# Reading a nanobody interface with a putative methyltransferase

Our target was a putative methyltransferase from the Bacteroidota/Chlorobiota group, possibly one domain of it: MLRSHTFAFMSDLPNWRDNLRREGGHWDDGRWYDIHLERRLPQAVPMLEELAMALPPLPPGATVCDLACGTGNAAATVLDAYPQVELVLLDEDPDLLSIAHEKVGQLTRNAEPLQVAVPSDGAPLPGGPYDLVVASLALHAIVGHEVDPAEAESRYELLFRSVLEPLRPGGHCLIGDHVGTLPLYPQLKAMERAGFTEVDCAWRQDDFFVAGGRKSP

Our starting binder was a nanobody of 123 residues: EVQLLESGGGEVQPGGSLRLSCAASGFTVSKSVMSWYRQAPGKQREWVSTIFKSGVIFYAESVKGRFTISRDNAKNTLYLQMSSLRAEDTAVYYCATATRGGFSRREDDYDYWGQGTLVTVKP

Computed backbone of the complex, before any changes:
Amino acid sequence: MLRSHTFAFMSDLPNWRDNLRREGGHWDDGRWYDIHLERRLPQAVPMLEELAMALPPLPPGATVCDLACGTGNAAATVLDAYPQVELVLLDEDPDLLSIAHEKVGQLTRNAEPLQVAVPSDGAPLPGGPYDLVVASLALHAIVGHEVDPAEAESRYELLFRSVLEPLRPGGHCLIGDHVGTLPLYPQLKAMERAGFTEVDCAWRQDDFFVAGGRKSP
Amino acid sequence: EVQLLESGGGEVQPGGSLRLSCAASGFTVSKSVMSWYRQAPGKQREWVSTIFKSGVIFYAESVKGRFTISRDNAKNTLYLQMSSLRAEDTAVYYCATATRGGFSRREDDYDYWGQGTLVTVKP
């Protein structure tokens, strides 16, 4: 889950700028995205480590959704701690889903991809019920930038409603993200307004945080 | 008993098209993870495409944009529509299914395999 040690020796890789200019370049290839993530977002690795430390207990067979999973870093983080969970990888981008599924498939046989756009109107996430919904570097992008704070608060609340509905009683939502349009405190308030309890921040460094909440037992 | 029977192989010119079929019995295609694999002479078997229970589809990079996987639930049949065929596509094509729960694209995850159908793209 930490920075891949196999890429400390980047001499075996092609010139990354040349690869970005080719059709289907490395920004379309999630394996290259992962290699460049540490350079562009240096807090992303510590954030994923803190997300791991904040995971609730998950018994074998617990169902976990990686919401807007991208290349599957959050799902892989969960699997490192709880290899017996059943994963749902949710993203609208089929290329990212393919990469995420390949990555986690090295760790588990229990992963189902779902190609859907995250609901923007409070409709439940598909593929539930879930014991945990986890998201990494996703929610700020779903909400968007260049939106006034009141609109951002509304979008976060609707997003958290979509997450809450398919959670089992006692299930959790755990987010690793950075602040964007909306600071952390209003995001946590939006989570509370959506109906989560035990809403709290587990870790914060600069703009990056790990936070979550629970559906009532 | 689970059975998979491939058909539709044959000889084709470069740039041509073929549609492969995989007739399934003993299980429901739409409730299973279905894949196509291929094996060129003297090579390891390689993954081509997968369709999941949800309808999500993945393709190997070498065939993306040229091949289309699909299923017909009424006929309980998996298809592979191949277009813009190249000499490197020459292989025996196999369909496979994983009837147990969630799966990776690893060959070992598939419980049942067809006998294969030969596709030859002329030089």

The site spanned a target helix carrying L97, S98, H101 and E102, a loop around R109, and a strand from A111 to Q115. The binder's CDR2 loop lay across the helix and strand, while its CDR3 met the helix and loop. Residues are numbered sequentially along each chain, with no antibody scheme.

Every structure and verdict here came from computation, and no affinity was measured. Each variant changed the binder and was compared with the baseline, the best design up to that point.

## 1. F58→L

We tried F58→L, and predicted binding dropped sharply. In CDR2, F58 had rested against target L97, S98, H101 and P113, bridging helix and strand. With leucine, the binder could not be placed reliably. Leucine is hydrophobic too, so the missing ingredient was probably the ring's broad, flat face.

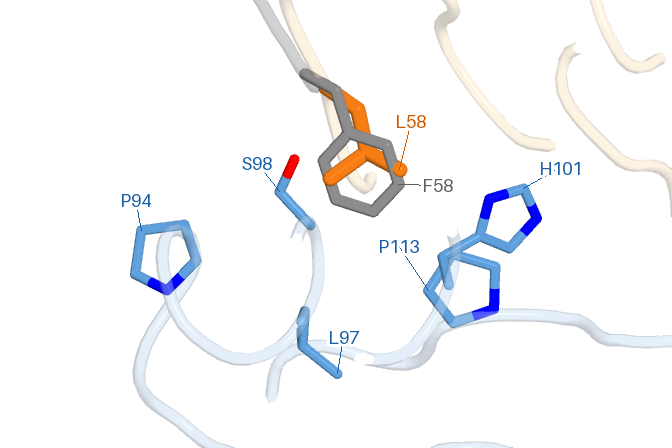
F58→L, with the old side chain gray, the new one orange, and target P94, L97, S98, H101 and P113 blue. Here and below, any dashes link polar atoms that lie close in one sampled model; a bond that most other predictions lack is treated as absent in the text.

## 2. V56→I

As for V56→I, this binder was predicted to hold the target far more loosely. V56 in CDR2 had sat against target P113, L114 and Q115, and the variant gave no trustworthy complex. Isoleucine adds just one carbon, which suggested little spare room against the strand.

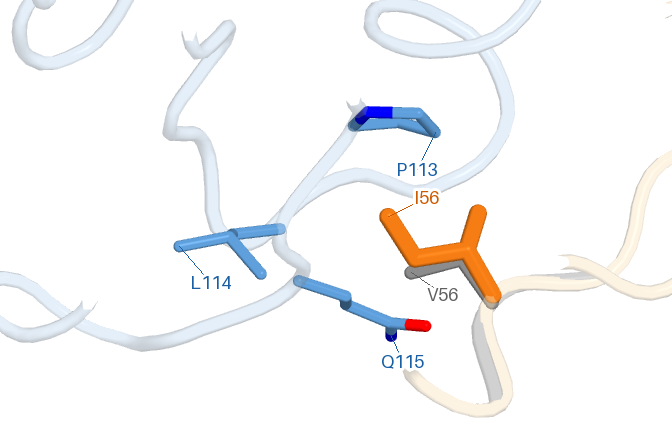
V56→I beside target P113, L114 and Q115, with the variant laid onto the earlier pose.

## 3. D109→Y

The D109→Y variant was a much weaker predicted binder than the baseline. Binder D109, in CDR3, had leaned on target R109 and formed a salt bridge with it. Tyrosine left the binding arrangement uncertain, perhaps because it removed the negative charge, added bulk, or both.

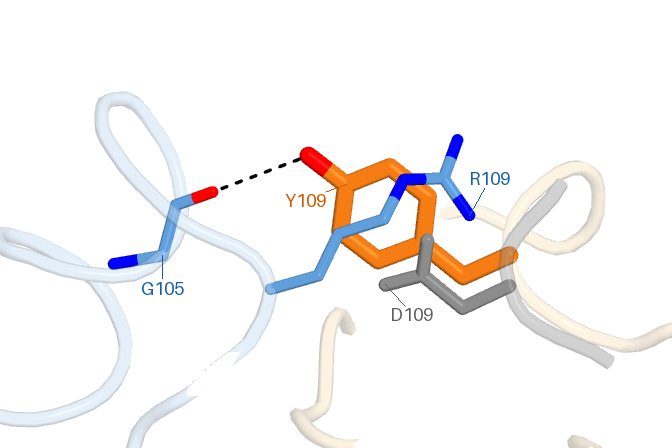
D109→Y with target G105 and R109.

## 4. F103→G

What F103→G did to modelled binding was strengthen it. This CDR3 position kept its backbone hydrogen bonds to target H101 and R109, while binder G102 and D109 gained backbone hydrogen bonds to target R109. The phenylalanine had been contributing through its main chain, and glycine plausibly let the loop settle more closely. The change was carried forward.

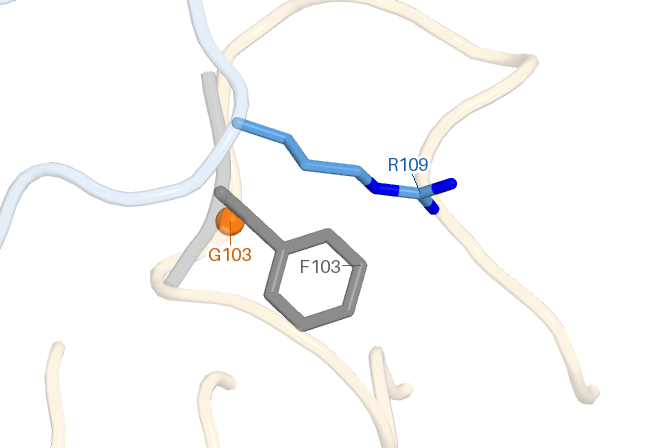
F103→G with target R109.

## 5. F58→T

Swapped into the baseline, F58→T severely impaired predicted binding. The ring that had covered target L97, S98, H101 and P113 was gone, and no dependable placement emerged. Small, polar threonine thus fared like leucine, supporting the idea that this patch called for a large aromatic surface.

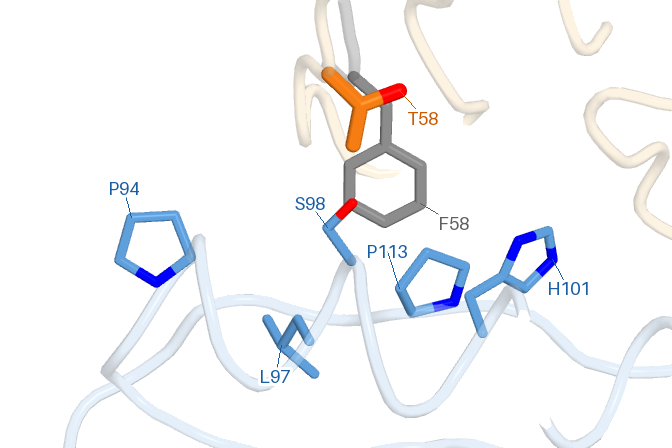
F58→T with target P94, L97, S98, H101 and P113.

## 6. F52→Y

Judged against the baseline, F52→Y diminished computed binding. F52 in CDR2 had nestled against target H101 and P113. Tyrosine kept those contacts and added a hydrogen bond to H101, so the contacts alone did not explain the loss. Partly burying a hydroxyl may have cost more than the new bond returned.

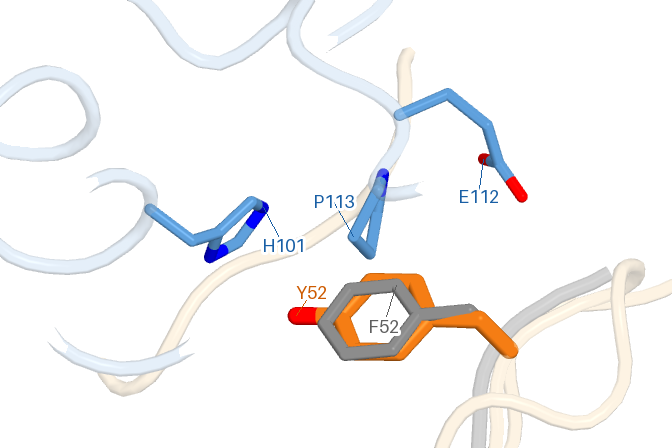
F52→Y with target H101, E112 and P113.

## 7. F52→L

We tried F52→L, and binding fell steeply in the model. Where phenylalanine had lain against target H101 and P113, leucine yielded no convincing complex. Aromatic rings pack well on histidine and proline, and together with the tyrosine result this pointed to a preference for an unsubstituted ring.

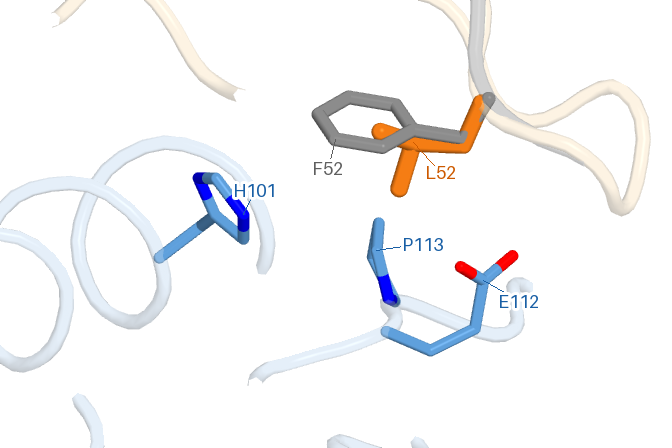
F52→L near target H101, E112 and P113, with the variant laid onto the earlier pose.

## 8. S104→G

With S104→G, the binder was predicted to grip the target more tightly. Serine and glycine at this CDR3 position both only grazed target H101, so direct contacts offered no explanation. Glycine can adopt backbone angles that are costly for other residues, and may have relaxed the loop. This became the baseline.

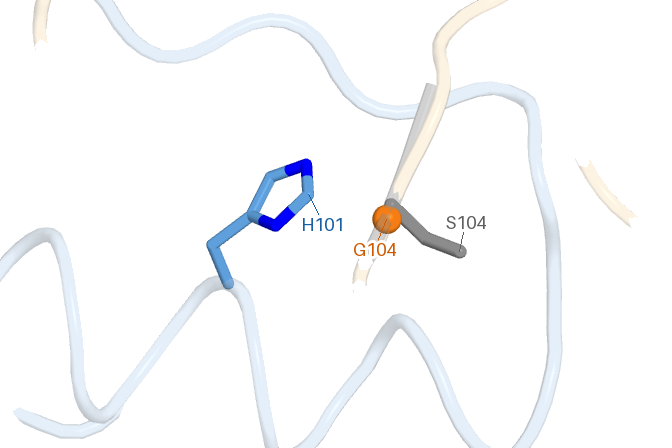
S104→G with target H101.

## 9. F52→Y

The F52→Y variant, now made with G104 in place, was a far weaker predicted binder than the baseline. Tyrosine again kept phenylalanine's packing on target H101 and P113 and added a hydrogen bond to H101. With either version of CDR3, then, an extra bond did not make a better design.

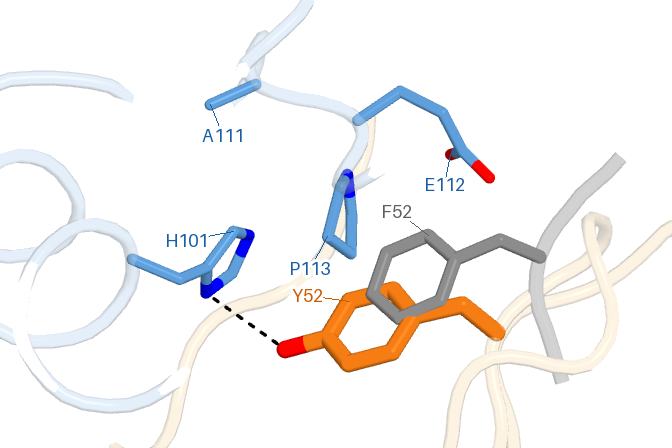
F52→Y with target H101, A111, E112 and P113.

## 10. G102→A

What G102→A did to predicted binding was leave it about where it stood. Alanine preserved this CDR3 position's main-chain hydrogen bond with target R109 and added packing on target A111 and E112. Binder R106 also met target Q106, and binder R100 no longer sat close to the like charge of target R109. These apparent gains brought no net benefit, and G102 stayed.

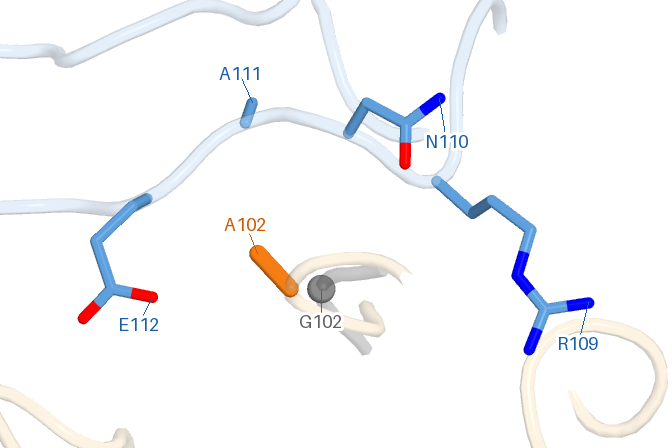
G102→A with target R109, N110, A111 and E112.

## 11. G101→Q

Introduced into the baseline, G101→Q impaired modelled binding. G101 in CDR3 had brushed target R109 and N110, whereas glutamine brushed only R109. Further along, binder R106 lost its hydrogen bond to the backbone of target G105. The larger residue may have shifted the loop while offering little in return.

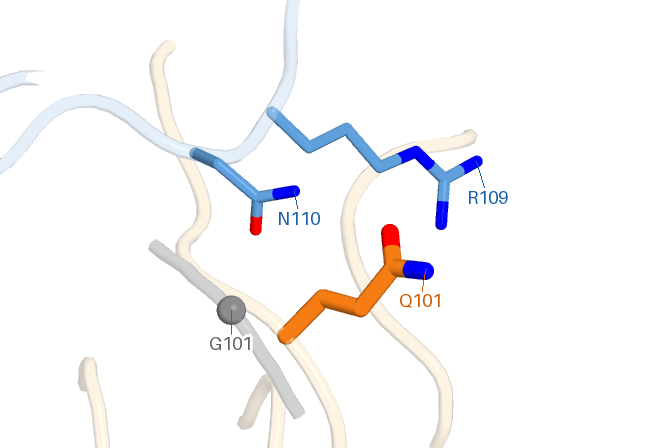
G101→Q with target R109 and N110.

## 12. R100→E

Compared with the baseline, R100→E improved predicted binding. R100 in CDR3 had held a positive charge near target R109. Glutamate removed that pairing and made a backbone hydrogen bond to the same arginine. It formed no salt bridge, so relief of repulsion was a likely reason for the gain. We carried E100 forward.

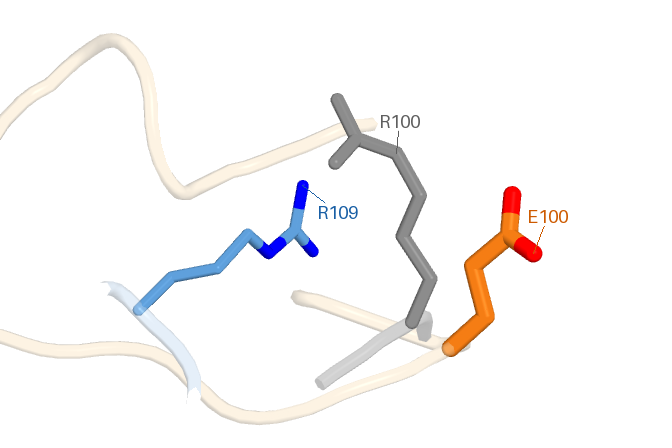
R100→E with target R109.

## 13. D111→W

We tried D111→W, and computed binding held roughly steady. D111 in CDR3 had formed a salt bridge with target R109, and tryptophan packed against that arginine instead. Binder K53 gained packing on target E112, while backbone hydrogen bonds to target R109 appeared at binder G101 and disappeared at E100 and G102. The exchanges seemed to cancel, and D111 remained.

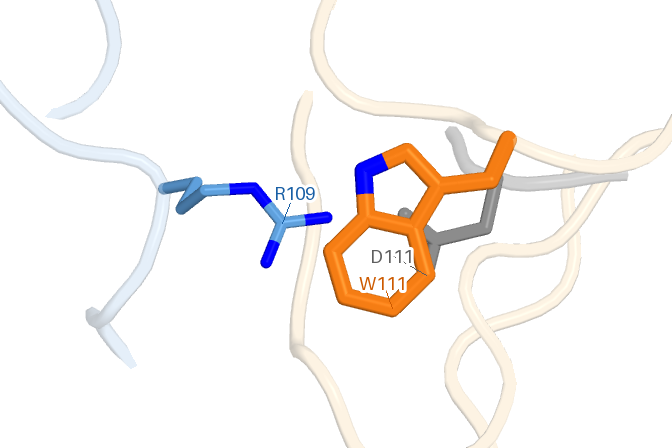
D111→W beside target R109, with the old binder laid onto the new pose.

## 14. V33→Y

As for V33→Y, the binder was predicted to hold the target more tightly. This CDR1 position made only glancing contact, with target E112 as valine and target R109 as tyrosine.

The larger differences lay elsewhere. Binder G103 gained a main-chain hydrogen bond with target A111, binder R105 bonded to target H101, and binder K53 packed on target E112. Hydrogen bonds from binder K53 and S54 to target E112 were lost, as was the one from binder E100 to target R109. Tyrosine may have acted indirectly by bracing the neighbouring loops, and it joined the baseline.

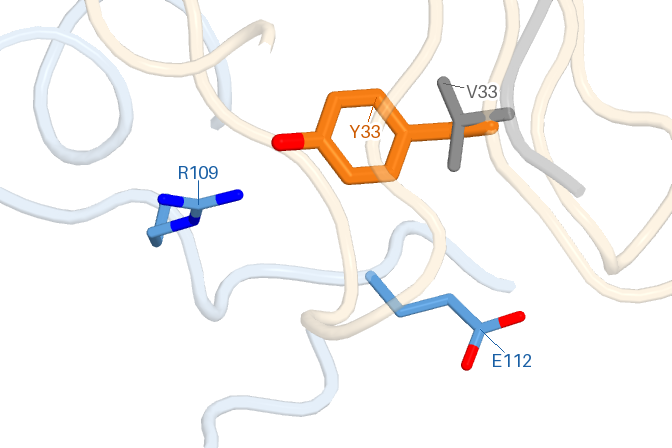
V33→Y with target R109 and E112.

## 15. G104→S

The G104→S variant was a much weaker binder than the baseline in the model. Glycine had skimmed target H101, G105, T108 and R109, while the restored serine pressed on R109. Binder G103 lost its main-chain bond with target A111, and binder R105 lost its bond and packing with target H101.

A salt bridge from binder R105 to target E102 and hydrogen bonds from binder E100 and R106 returned, but did not compensate. Both directions of this swap favored glycine, probably for the loop shape it allowed.

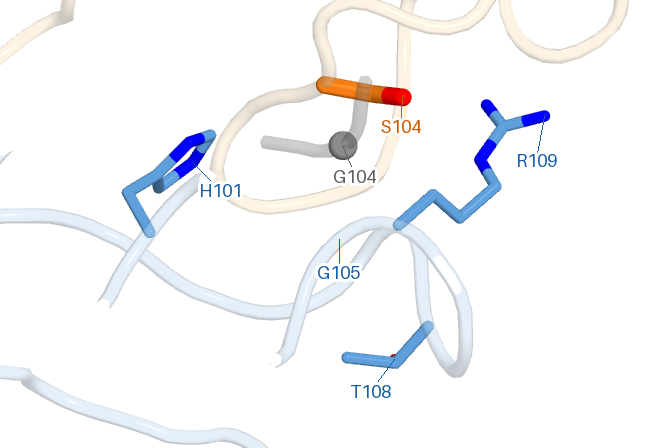
G104→S with target H101, G105, T108 and R109.

## 16. D109→K

What D109→K did to predicted binding was weaken it greatly. In this baseline, binder D109 had met target R109 through packing and a backbone hydrogen bond, without the earlier salt bridge. Lysine left the complex poorly defined. Charge repulsion was plausible, though neutral tyrosine had also fared badly, so aspartate's small size may have mattered too.

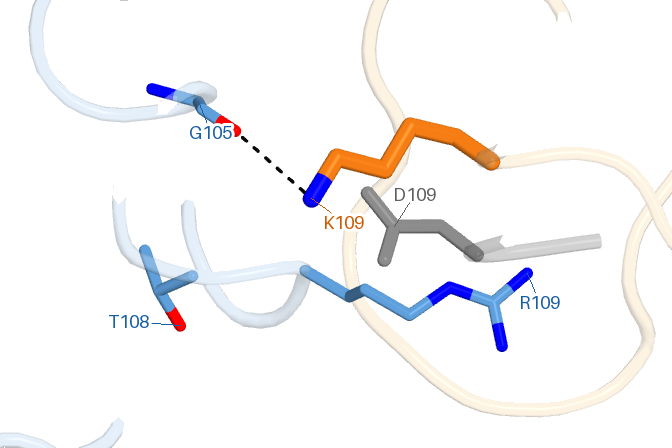
D109→K with target G105, T108 and R109.

## 17. G103→N

Judged against the baseline, G103→N greatly diminished expected binding. Glycine had paired its backbone with target R109 and A111. Asparagine kept the R109 bond, replaced the A111 bond with packing, and hydrogen-bonded to target H101 and E112. Binder E100 regained its backbone bond to target R109, but binder K53 and R106 lost their packing on target E112 and L107, respectively. As with phenylalanine, a side chain here seemed to hinder the loop's fit.

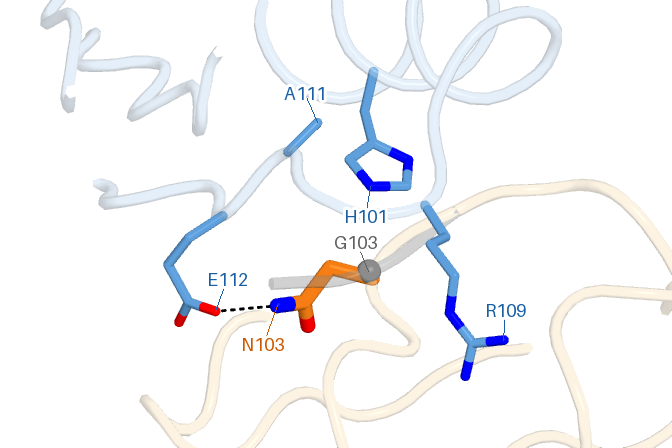
G103→N with target H101, R109, A111 and E112.

## What this target asked of a binder

The best design carried V33→Y + R100→E + F103→G + S104→G: EVQLLESGGGEVQPGGSLRLSCAASGFTVSKSYMSWYRQAPGKQREWVSTIFKSGVIFYAESVKGRFTISRDNAKNTLYLQMSSLRAEDTAVYYCATATEGGGGRREDDYDYWGQGTLVTVKP

It ranked far above the start in predicted binding, and its interface was modelled with confidence.

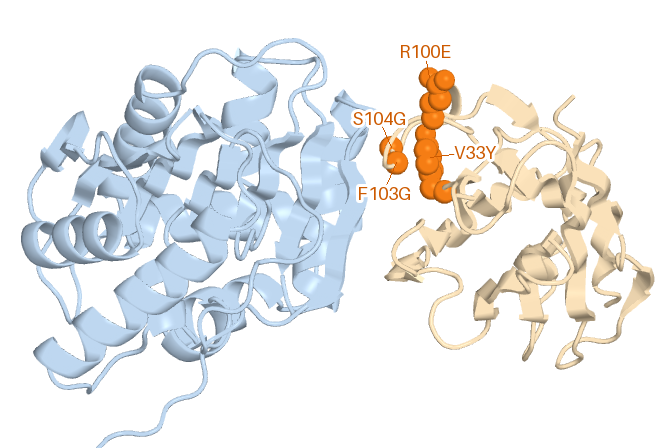
The final complex, with the target pale blue, the binder pale orange, and side chains that differ from the start as orange spheres.

In CDR2, the predictions favored a closely fitted hydrophobic surface: F52 on target H101 and P113, F58 spanning helix and strand, and compact V56 along the strand. Smaller residues in place of either ring, a hydroxyl at 52 and an extra carbon at 56 were all disfavored.

In CDR3, they favored glycine at 103 and 104, with the backbone of G102 and G103 bonding to target R109, and G103 also to target A111. Binder R105 and R106 lay along the target helix, though neither was varied. Alanine was tolerated at binder position 102, whereas glutamine at 101 was costly. In CDR1, tyrosine was preferred to valine at 33, apparently as indirect support.

Around target R109, the predictions favored acidic binder residues at 100 and 109, while 111 accepted aspartate or tryptophan. They argued against placing positive charge beside that arginine, bulk at binder position 109, or side chains that bought an extra hydrogen bond at the apparent expense of fit.